# Redesigning a minibinder for a bacterial DUF503 protein

The target is a bacterial DUF503 domain-containing protein.

Target sequence: MQISICKINARIYASHSLKEKRRVISSIKDKVSSKYKVSIAEVGFLDSPQLTEIGISIVSNRSKHSESVIDKVLEYIEGNFPSIEVIEIDRETIGGF

Starting binder: MNRRRRTVRELEELIEELMEEVRKRRGESSRERRVLEFVARIMADQVENLADDDEDDDDRDFVLINLERNIAVLERILRLRRSH

Folding the sequences together gives this model.
Amino acid sequence: MQISICKINARIYASHSLKEKRRVISSIKDKVSSKYKVSIAEVGFLDSPQLTEIGISIVSNRSKHSESVIDKVLEYIEGNFPSIEVIEIDRETIGGF
Amino acid sequence: MNRRRRTVRELEELIEELMEEVRKRRGESSRERRVLEFVARIMADQVENLADDDEDDDDRDFVLINLERNIAVLERILRLRRSH
């Protein structure tokens, strides 16, 4: 059993307030979680009107599968939320459990 | 095992306990501990969403399923015995 995580640092440059940012983040969380079996949350820059850090985790018996799902989630976010500008992506898989 | 659903308050307390147990893992690699802490931060956000959610059963059920999955994973890794 393995855990894969992904941390996305991004800017939402159509946003001018925390309320506008939170609306975008909520939409991302809802659409991603309904389409993929991953856990997703905003994990940093919670008080910034434009910056965000989005965390994603998935549990799988196979790292190649969990990493493939993260690839699909990243493609989905970039393709369906044009106001989001990805600055940095950090990924990590741990296993042996 | 009894499959009674946990309340939001019970989940908050359990996640805080799991976060504390992760922080106590001094023999773990810094990489493994960092990943577990990250998962616990995601779980904390999920519980907060449950507390703020006033409505839709479908969204709530999906969050609960993911949250329980992450709890079970952390309990297994931390070798905790939690039964309800």

Every structure and outcome here comes from computation, and no affinity has been measured.

## 1. F38H and R76H

The binder's Phe38 packs against target Ile5, Lys7, Val43 and Gly55, and its Arg76 against Met1. Do two histidines hurt or help binding?

Result: They hurt badly, by prediction. No reliable complex emerges. A smaller, more polar ring probably suits Phe38's largely nonpolar patch poorly, though either substitution could be responsible.

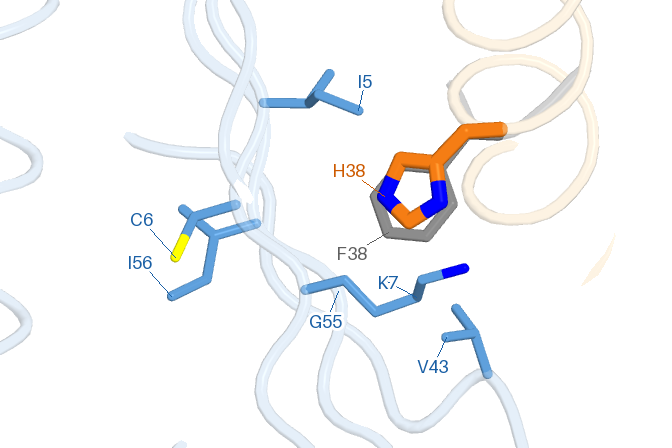
F38H near target Ile5, Lys7 and Val43, with the old side chain gray, the new one orange and target residues blue. Here and below, any dashes link polar atoms that lie close in one sampled model; the text goes by what most predictions agree on, which may be fewer bonds.

## 2. V35Y and I42M

Binder Val35 rests on target Ile5, Glu92 and Ile94, while Ile42 covers Ser39, Ile40, Ala41, Gly55 and Ile56. Is this pair positive, negative or null for affinity?

Result: Strongly negative, most likely. The model cannot place this variant with confidence. Both original side chains are compact and branched, and longer ones may not fit against the target's strands.

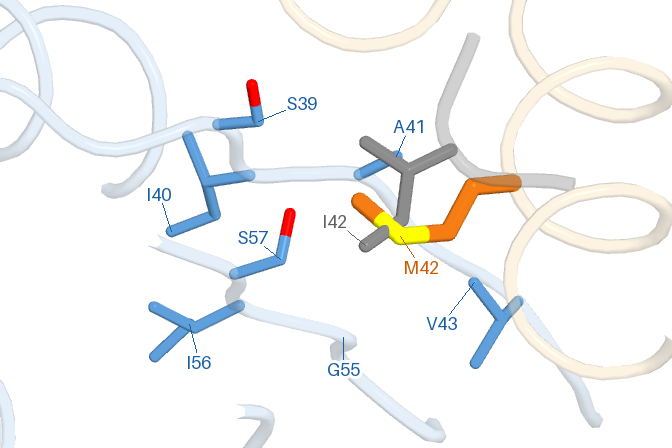
I42M beside target Ser39, Ile40, Ala41 and Gly55.

## 3. V39I and N70L

Binder Val39 grazes target Ile3, Ile5 and Ser57, and Asn70 hydrogen-bonds to Ser39. Is binding preserved in this variant?

Result: No, predicted binding is reduced. Ile39 packs on target Ile3, but Leu70 cannot make the hydrogen bond and only brushes the surface. Binder Val35 also slips off target Ile5 and Glu92, so the losses plausibly outweigh the gain.

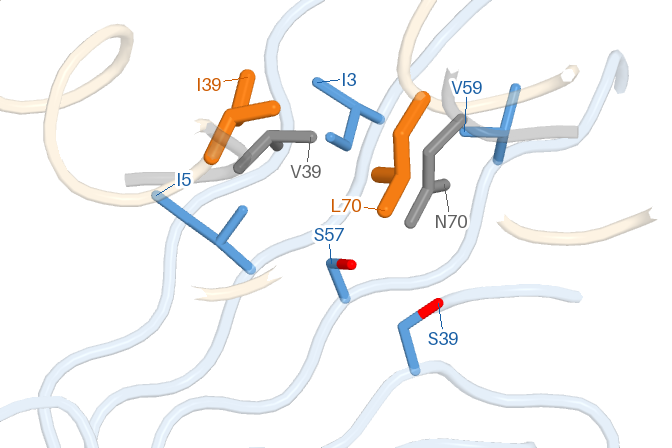
N70L and V39I with target Ile3, Ser39, Ser57 and Val59.

## 4. E32F and V73W

Binder Glu32 lies against target Phe97, and Val73 against Met1 and Val59. With two aromatics swapped in, does the binder hold on any differently?

Result: Yes, it is expected to lose some hold. Trp73 adds target Gln2 and Ile3, but Phe32 finds no stable partner. Binder Arg31 and Arg41 lose hydrogen bonds to the target backbone, which may cost more than the added packing returns.

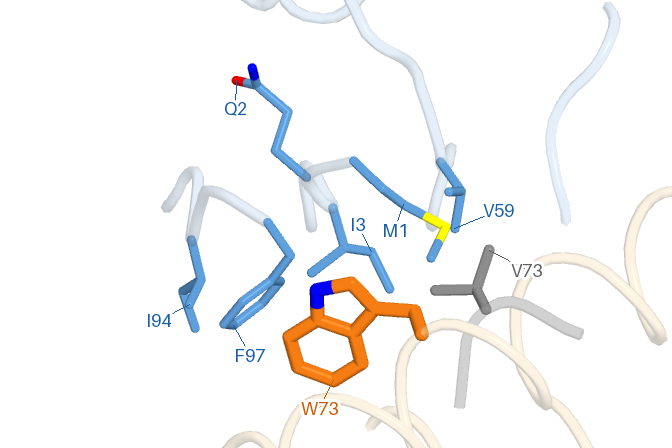
V73W among target Met1, Gln2, Ile3 and Val59.

## 5. D59N and R81E

Neither Asp59, in the binder's third helix, nor Arg81, in its tail, has a steady target contact. Does changing them hurt or help?

Result: It helps predicted binding, and this variant becomes the incumbent, the design to beat. Asn59 lightly touches target Asp30 and Ser33, while Glu81 stays clear. Removing a negative charge near Asp30 may relieve repulsion, although the two effects cannot be separated.

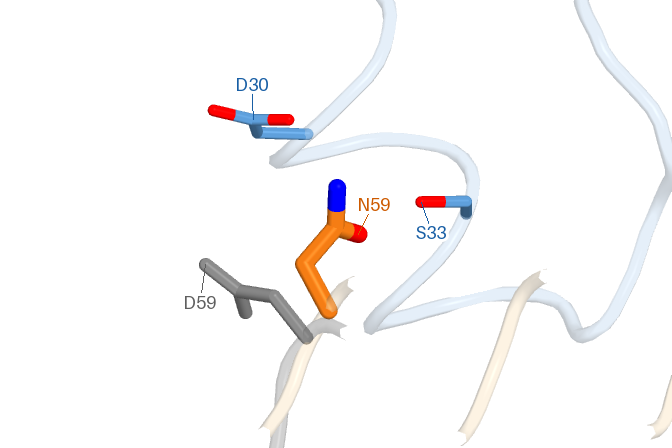
D59N next to target Asp30 and Ser33.

## 6. R41A and F62R

Binder Arg41 hydrogen-bonds to the backbone of target Val43, and Phe62 packs on Ser33 and Lys37. How should this pair be rated for affinity?

Result: Very negative, by prediction, so the incumbent stays. Ala41 loses touch with the target, and Arg62 shifts to target Ser34. Alanine is probably too short, and arginine may be unwelcome near the target's positive Lys37.

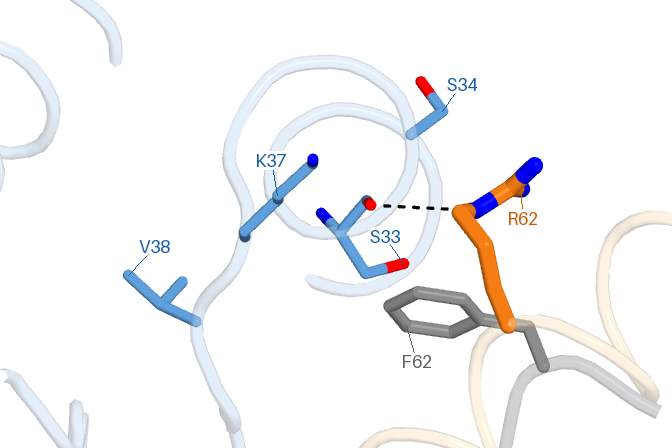
F62R with target Ser33, Ser34 and Lys37.

## 7. L36K and V39A

Binder Leu36 packs on target Ile94, while Val39 only skims Ile3, Ile5 and Ser57. Does binding survive these substitutions?

Result: Yes, it is essentially preserved in the model, and the incumbent stays. Lys36 lies on target Ile94 and Phe97, its carbon chain apparently standing in for leucine, and Ala39 skims the same residues as before. Target Ser39 trades hydrogen bonds with binder Asn66 and Asn70 for one with Gln46.

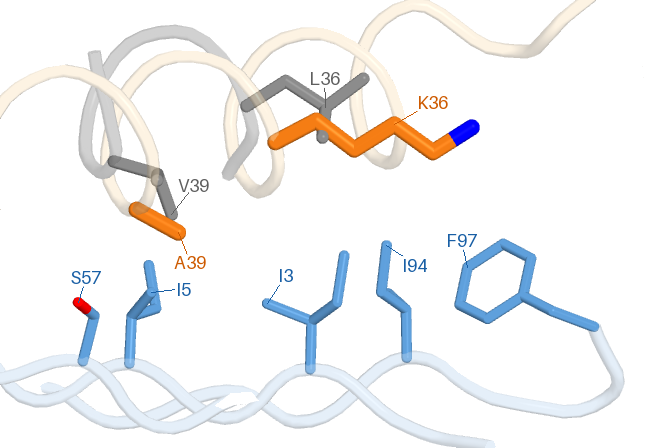
L36K and V39A with target Ile3, Ile5, Ile94 and Phe97.

## 8. N49Y and V73W

Binder Asn49 just reaches target Lys29, and Val73 now sits on Met1, Ile3 and Val59. Do these larger rings change the binder's hold?

Result: Not really; predicted binding is about the same, and neither is kept. Trp73 adds target Phe97, Tyr49 makes no lasting contact, and binder Arg34 loses its salt bridge to target Glu92. Tryptophan seems tolerable at 73, which casts some suspicion on E32F in variant 4.

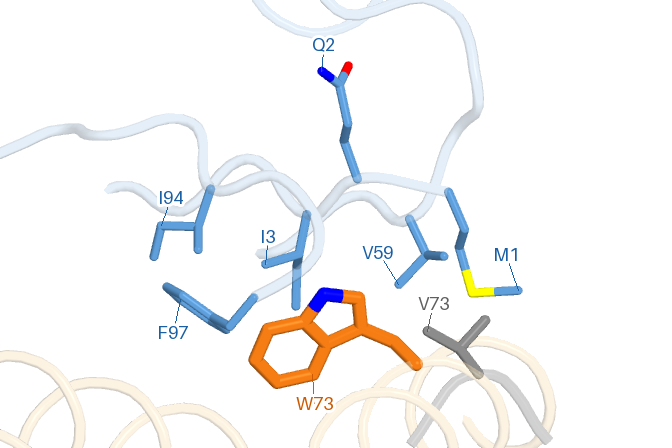
V73W with target Met1, Ile3, Val59 and Phe97.

## 9. E32Y and R34K

Binder Glu32 packs on target Ile94 and Phe97, and Arg34 forms a salt bridge with Glu92. Do the substitutions help or hurt?

Result: They hurt, the model says. Tyr32 keeps only Ile94, and Lys34 drops the salt bridge despite its positive charge. Binder Arg31, Val35 and Leu36 also lose contacts, suggesting that this end of the helix loosens.

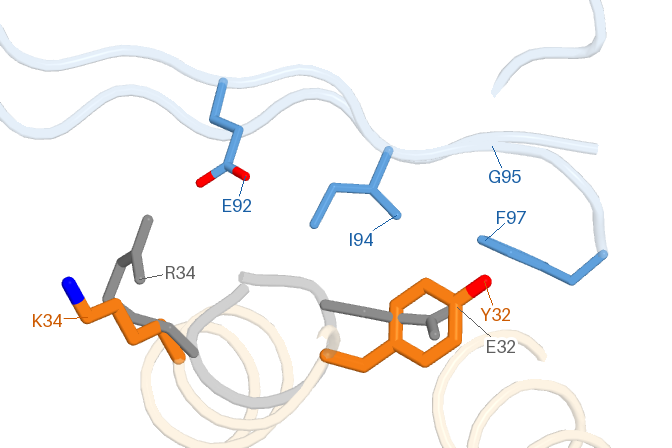
E32Y and R34K near target Glu92, Ile94 and Phe97.

## 10. R41W and D45N

Binder Arg41 bonds to target Val43's backbone, while Asp45 forms a salt bridge with Lys29 and packs on Ala41. Is this pair positive, negative or null for affinity?

Result: Positive, most likely, and it becomes the incumbent. The salt bridge goes, but Trp41 and Asn45 both pack on target Val43, and binder Asn59 gains a hydrogen bond to target Asp30. Covering the nonpolar valine plausibly repays the lost charge pair.

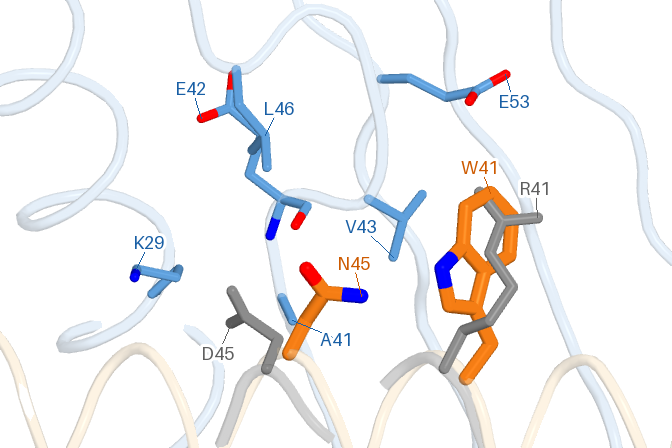
D45N and R41W around target Lys29, Ala41 and Val43.

## 11. I42V and N66T

Binder Ile42 spans target Ser39, Ile40, Gly55, Ile56 and Ser57, and Asn66 both packs on and hydrogen-bonds to Ser39. Is binding preserved with smaller side chains?

Result: Yes, the prediction is about level, so the incumbent stands. Val42 gives up Ile56 and Ser57, and Thr66 keeps the packing without the bond. Valine shares isoleucine's branching near the backbone, which may matter more than reach.

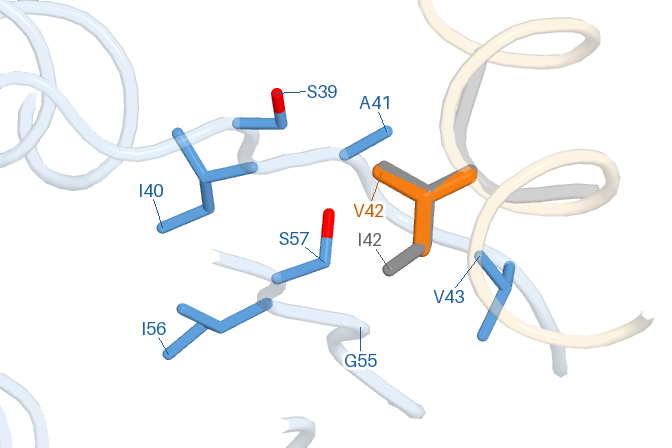
I42V over target Ser39, Ile40 and Gly55.

## 12. E32W and F38W

Binder Glu32 touches target Ile94, and Phe38 sits on Ile5, Lys7 and Gly55. Does the binder hold on differently with two tryptophans?

Result: Yes, its predicted hold is far weaker, with no dependable binding pose. The double ring may be too large for Phe38's site, though Trp32 could share the blame.

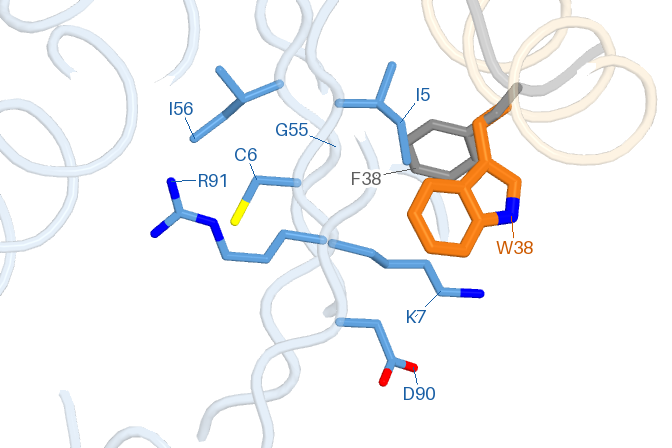
F38W beside target Ile5, Lys7 and Gly55.

## 13. R25S and I77L

Arg25, in a binder loop, has no stable target contact, while Ile77 packs on target Met1 and Phe97. Does this pair hurt or help?

Result: It hurts predicted binding severely. Leu77 keeps Phe97 but loses Met1, and Ser25 stays off the target. That small change does not readily explain so large a drop.

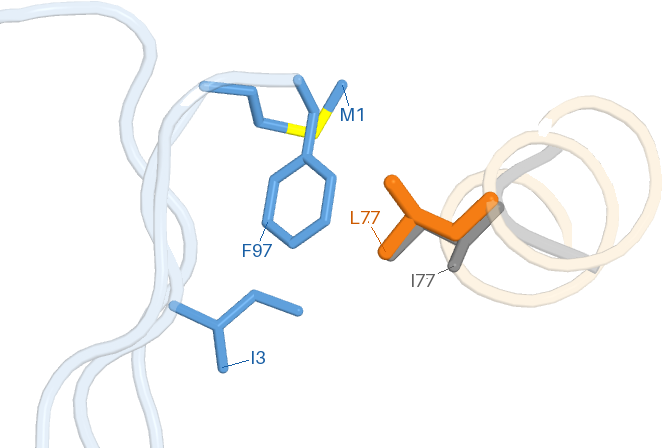
I77L with target Met1, Ile3 and Phe97.

## 14. R25E and N45W

Binder Arg25 is away from the interface, and Asn45 packs on target Val43. What is the rating for affinity here?

Result: Negative, most likely. Trp45 keeps Val43 and adds target Leu46, while Glu25 makes no steady contact, so the contacts offer no explanation. Both variants lacking Arg25 fare worse, hinting that it may support the binder's own fold.

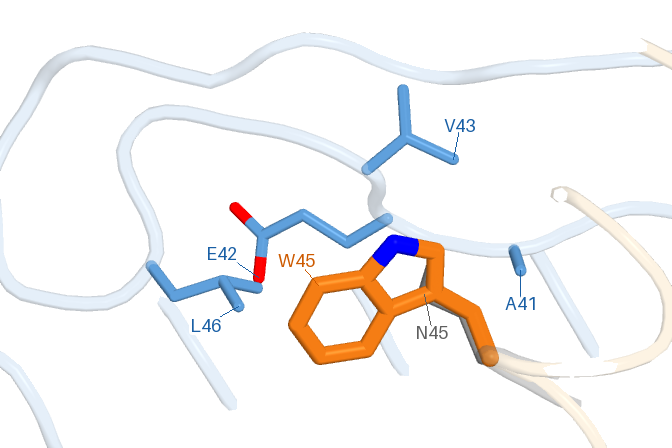
N45W near target Val43 and Leu46.

## 15. E32D and F38S

Binder Glu32 rests on target Ile94, and Phe38 on Ile5, Lys7 and Gly55. Is binding preserved when both shrink?

Result: No, it is sharply reduced in the model. Asp32 still touches Ile94. Ser38 keeps Ile5 and hydrogen-bonds to Lys7 but leaves Gly55. That bond is probably a poor trade for a ring, and the losses with histidine and tryptophan also suggest a specific fit for phenylalanine.

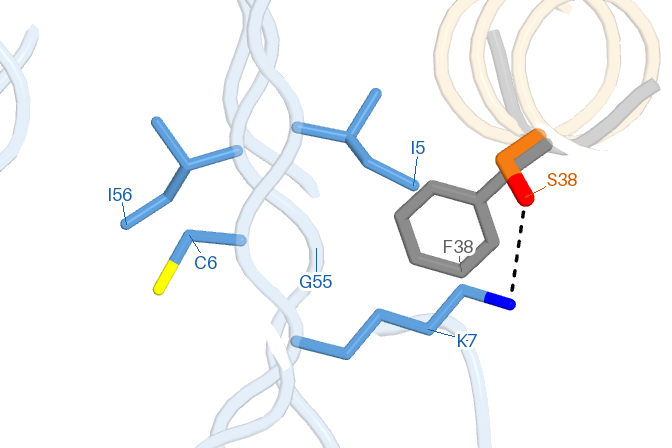
F38S with target Ile5, Lys7 and Gly55.

## 16. V35M and I42L

Binder Val35 packs on target Ile5, Glu92 and Ile94, and Ile42 on Ser39, Ile40, Gly55, Ile56 and Ser57. Do different hydrophobic side chains alter the hold?

Result: Yes, the binder is predicted to hold on far less well. Met35 adds target Thr93, and Leu42 trades Ile40 for Ala41, but binder Arg31, Leu36 and Asn45 lose contacts. The new shapes may unseat the helix.

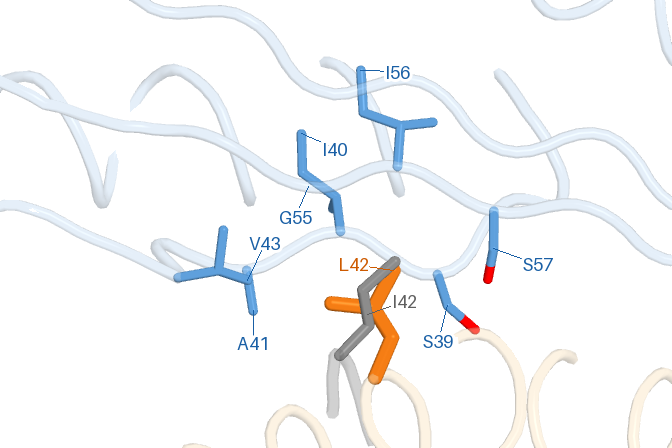
I42L against target Ser39, Ala41, Gly55 and Ser57.

## 17. I42Y and E55H

Binder Ile42 lies across the target strands carrying Ser39 and Gly55, while Glu55, in a binder loop, sits near the like-charged target Asp30. Do these substitutions help or hurt?

Result: They hurt greatly, by prediction, and no trustworthy pose is found. Any relief of repulsion is probably overwhelmed by tyrosine's bulk, since of the replacements tried at 42, only the smaller valine appears in a variant that holds level.

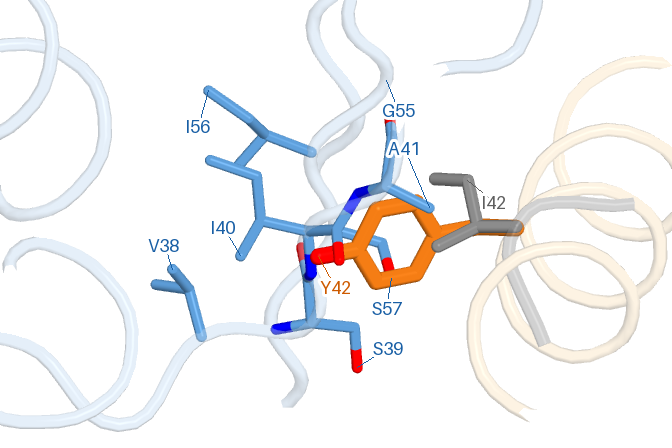
I42Y laid onto the earlier design's pose, with target Ser39, Ile40 and Gly55.

## 18. N49D and V73L

Binder Asn49 brushes target Lys29, and Val73 packs on Met1 and Val59. Is this pair positive, negative or null for affinity?

Result: Positive, most likely, and it replaces the incumbent. Asp49 forms a salt bridge with Lys29, which lost its partner in variant 10, and Leu73 extends to target Ile3. Either or both could account for the gain.

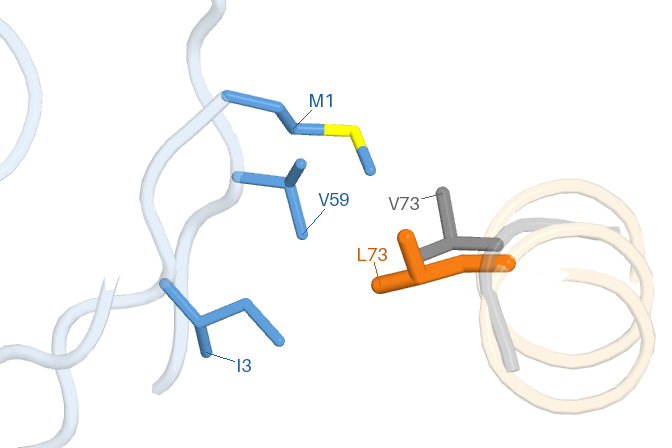
V73L with target Met1, Ile3 and Val59.

## What this target wants

Variant 18 is the best design, with a confidently modelled interface and predicted binding far better than the start. It carries R41W, D45N, N49D, D59N, V73L and R81E.

Final binder: MNRRRRTVRELEELIEELMEEVRKRRGESSRERRVLEFVAWIMANQVEDLADDDEDDDNRDFVLINLERNIALLERILRLERSH

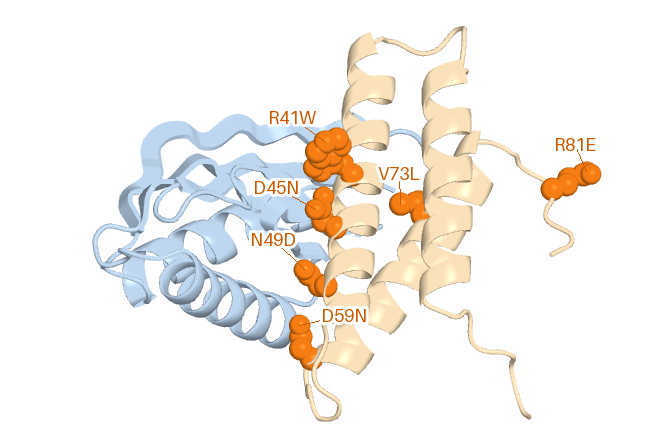
The final complex, with the target pale blue, the binder pale orange and changed side chains as orange spheres.

The predictions favor a closely fitted core on the binder's second helix: Val35 on target Ile5 and Ile94, Phe38 on Ile5, Lys7 and Gly55, and isoleucine or valine at 42, over Ser39 and Gly55. Around it, they favor nonpolar cover, with binder Trp41 on target Val43, Leu73 on Met1, Ile3 and Val59, and Ile77 on Phe97.

At the polar edges, the favored design pairs binder Arg31 with target Glu92, Asp49 with Lys29, neutral Asn59 with Asp30, and Asn70 with Ser39. Binder positions 36, 39 and 66 appear more forgiving.

The predictions argue against replacing Phe38, putting longer or differently branched side chains at 35 and 42, placing aromatics at 32, removing Arg25, or combining Ala41 with Arg62. Because substitutions came in pairs, each of these preferences is an inference.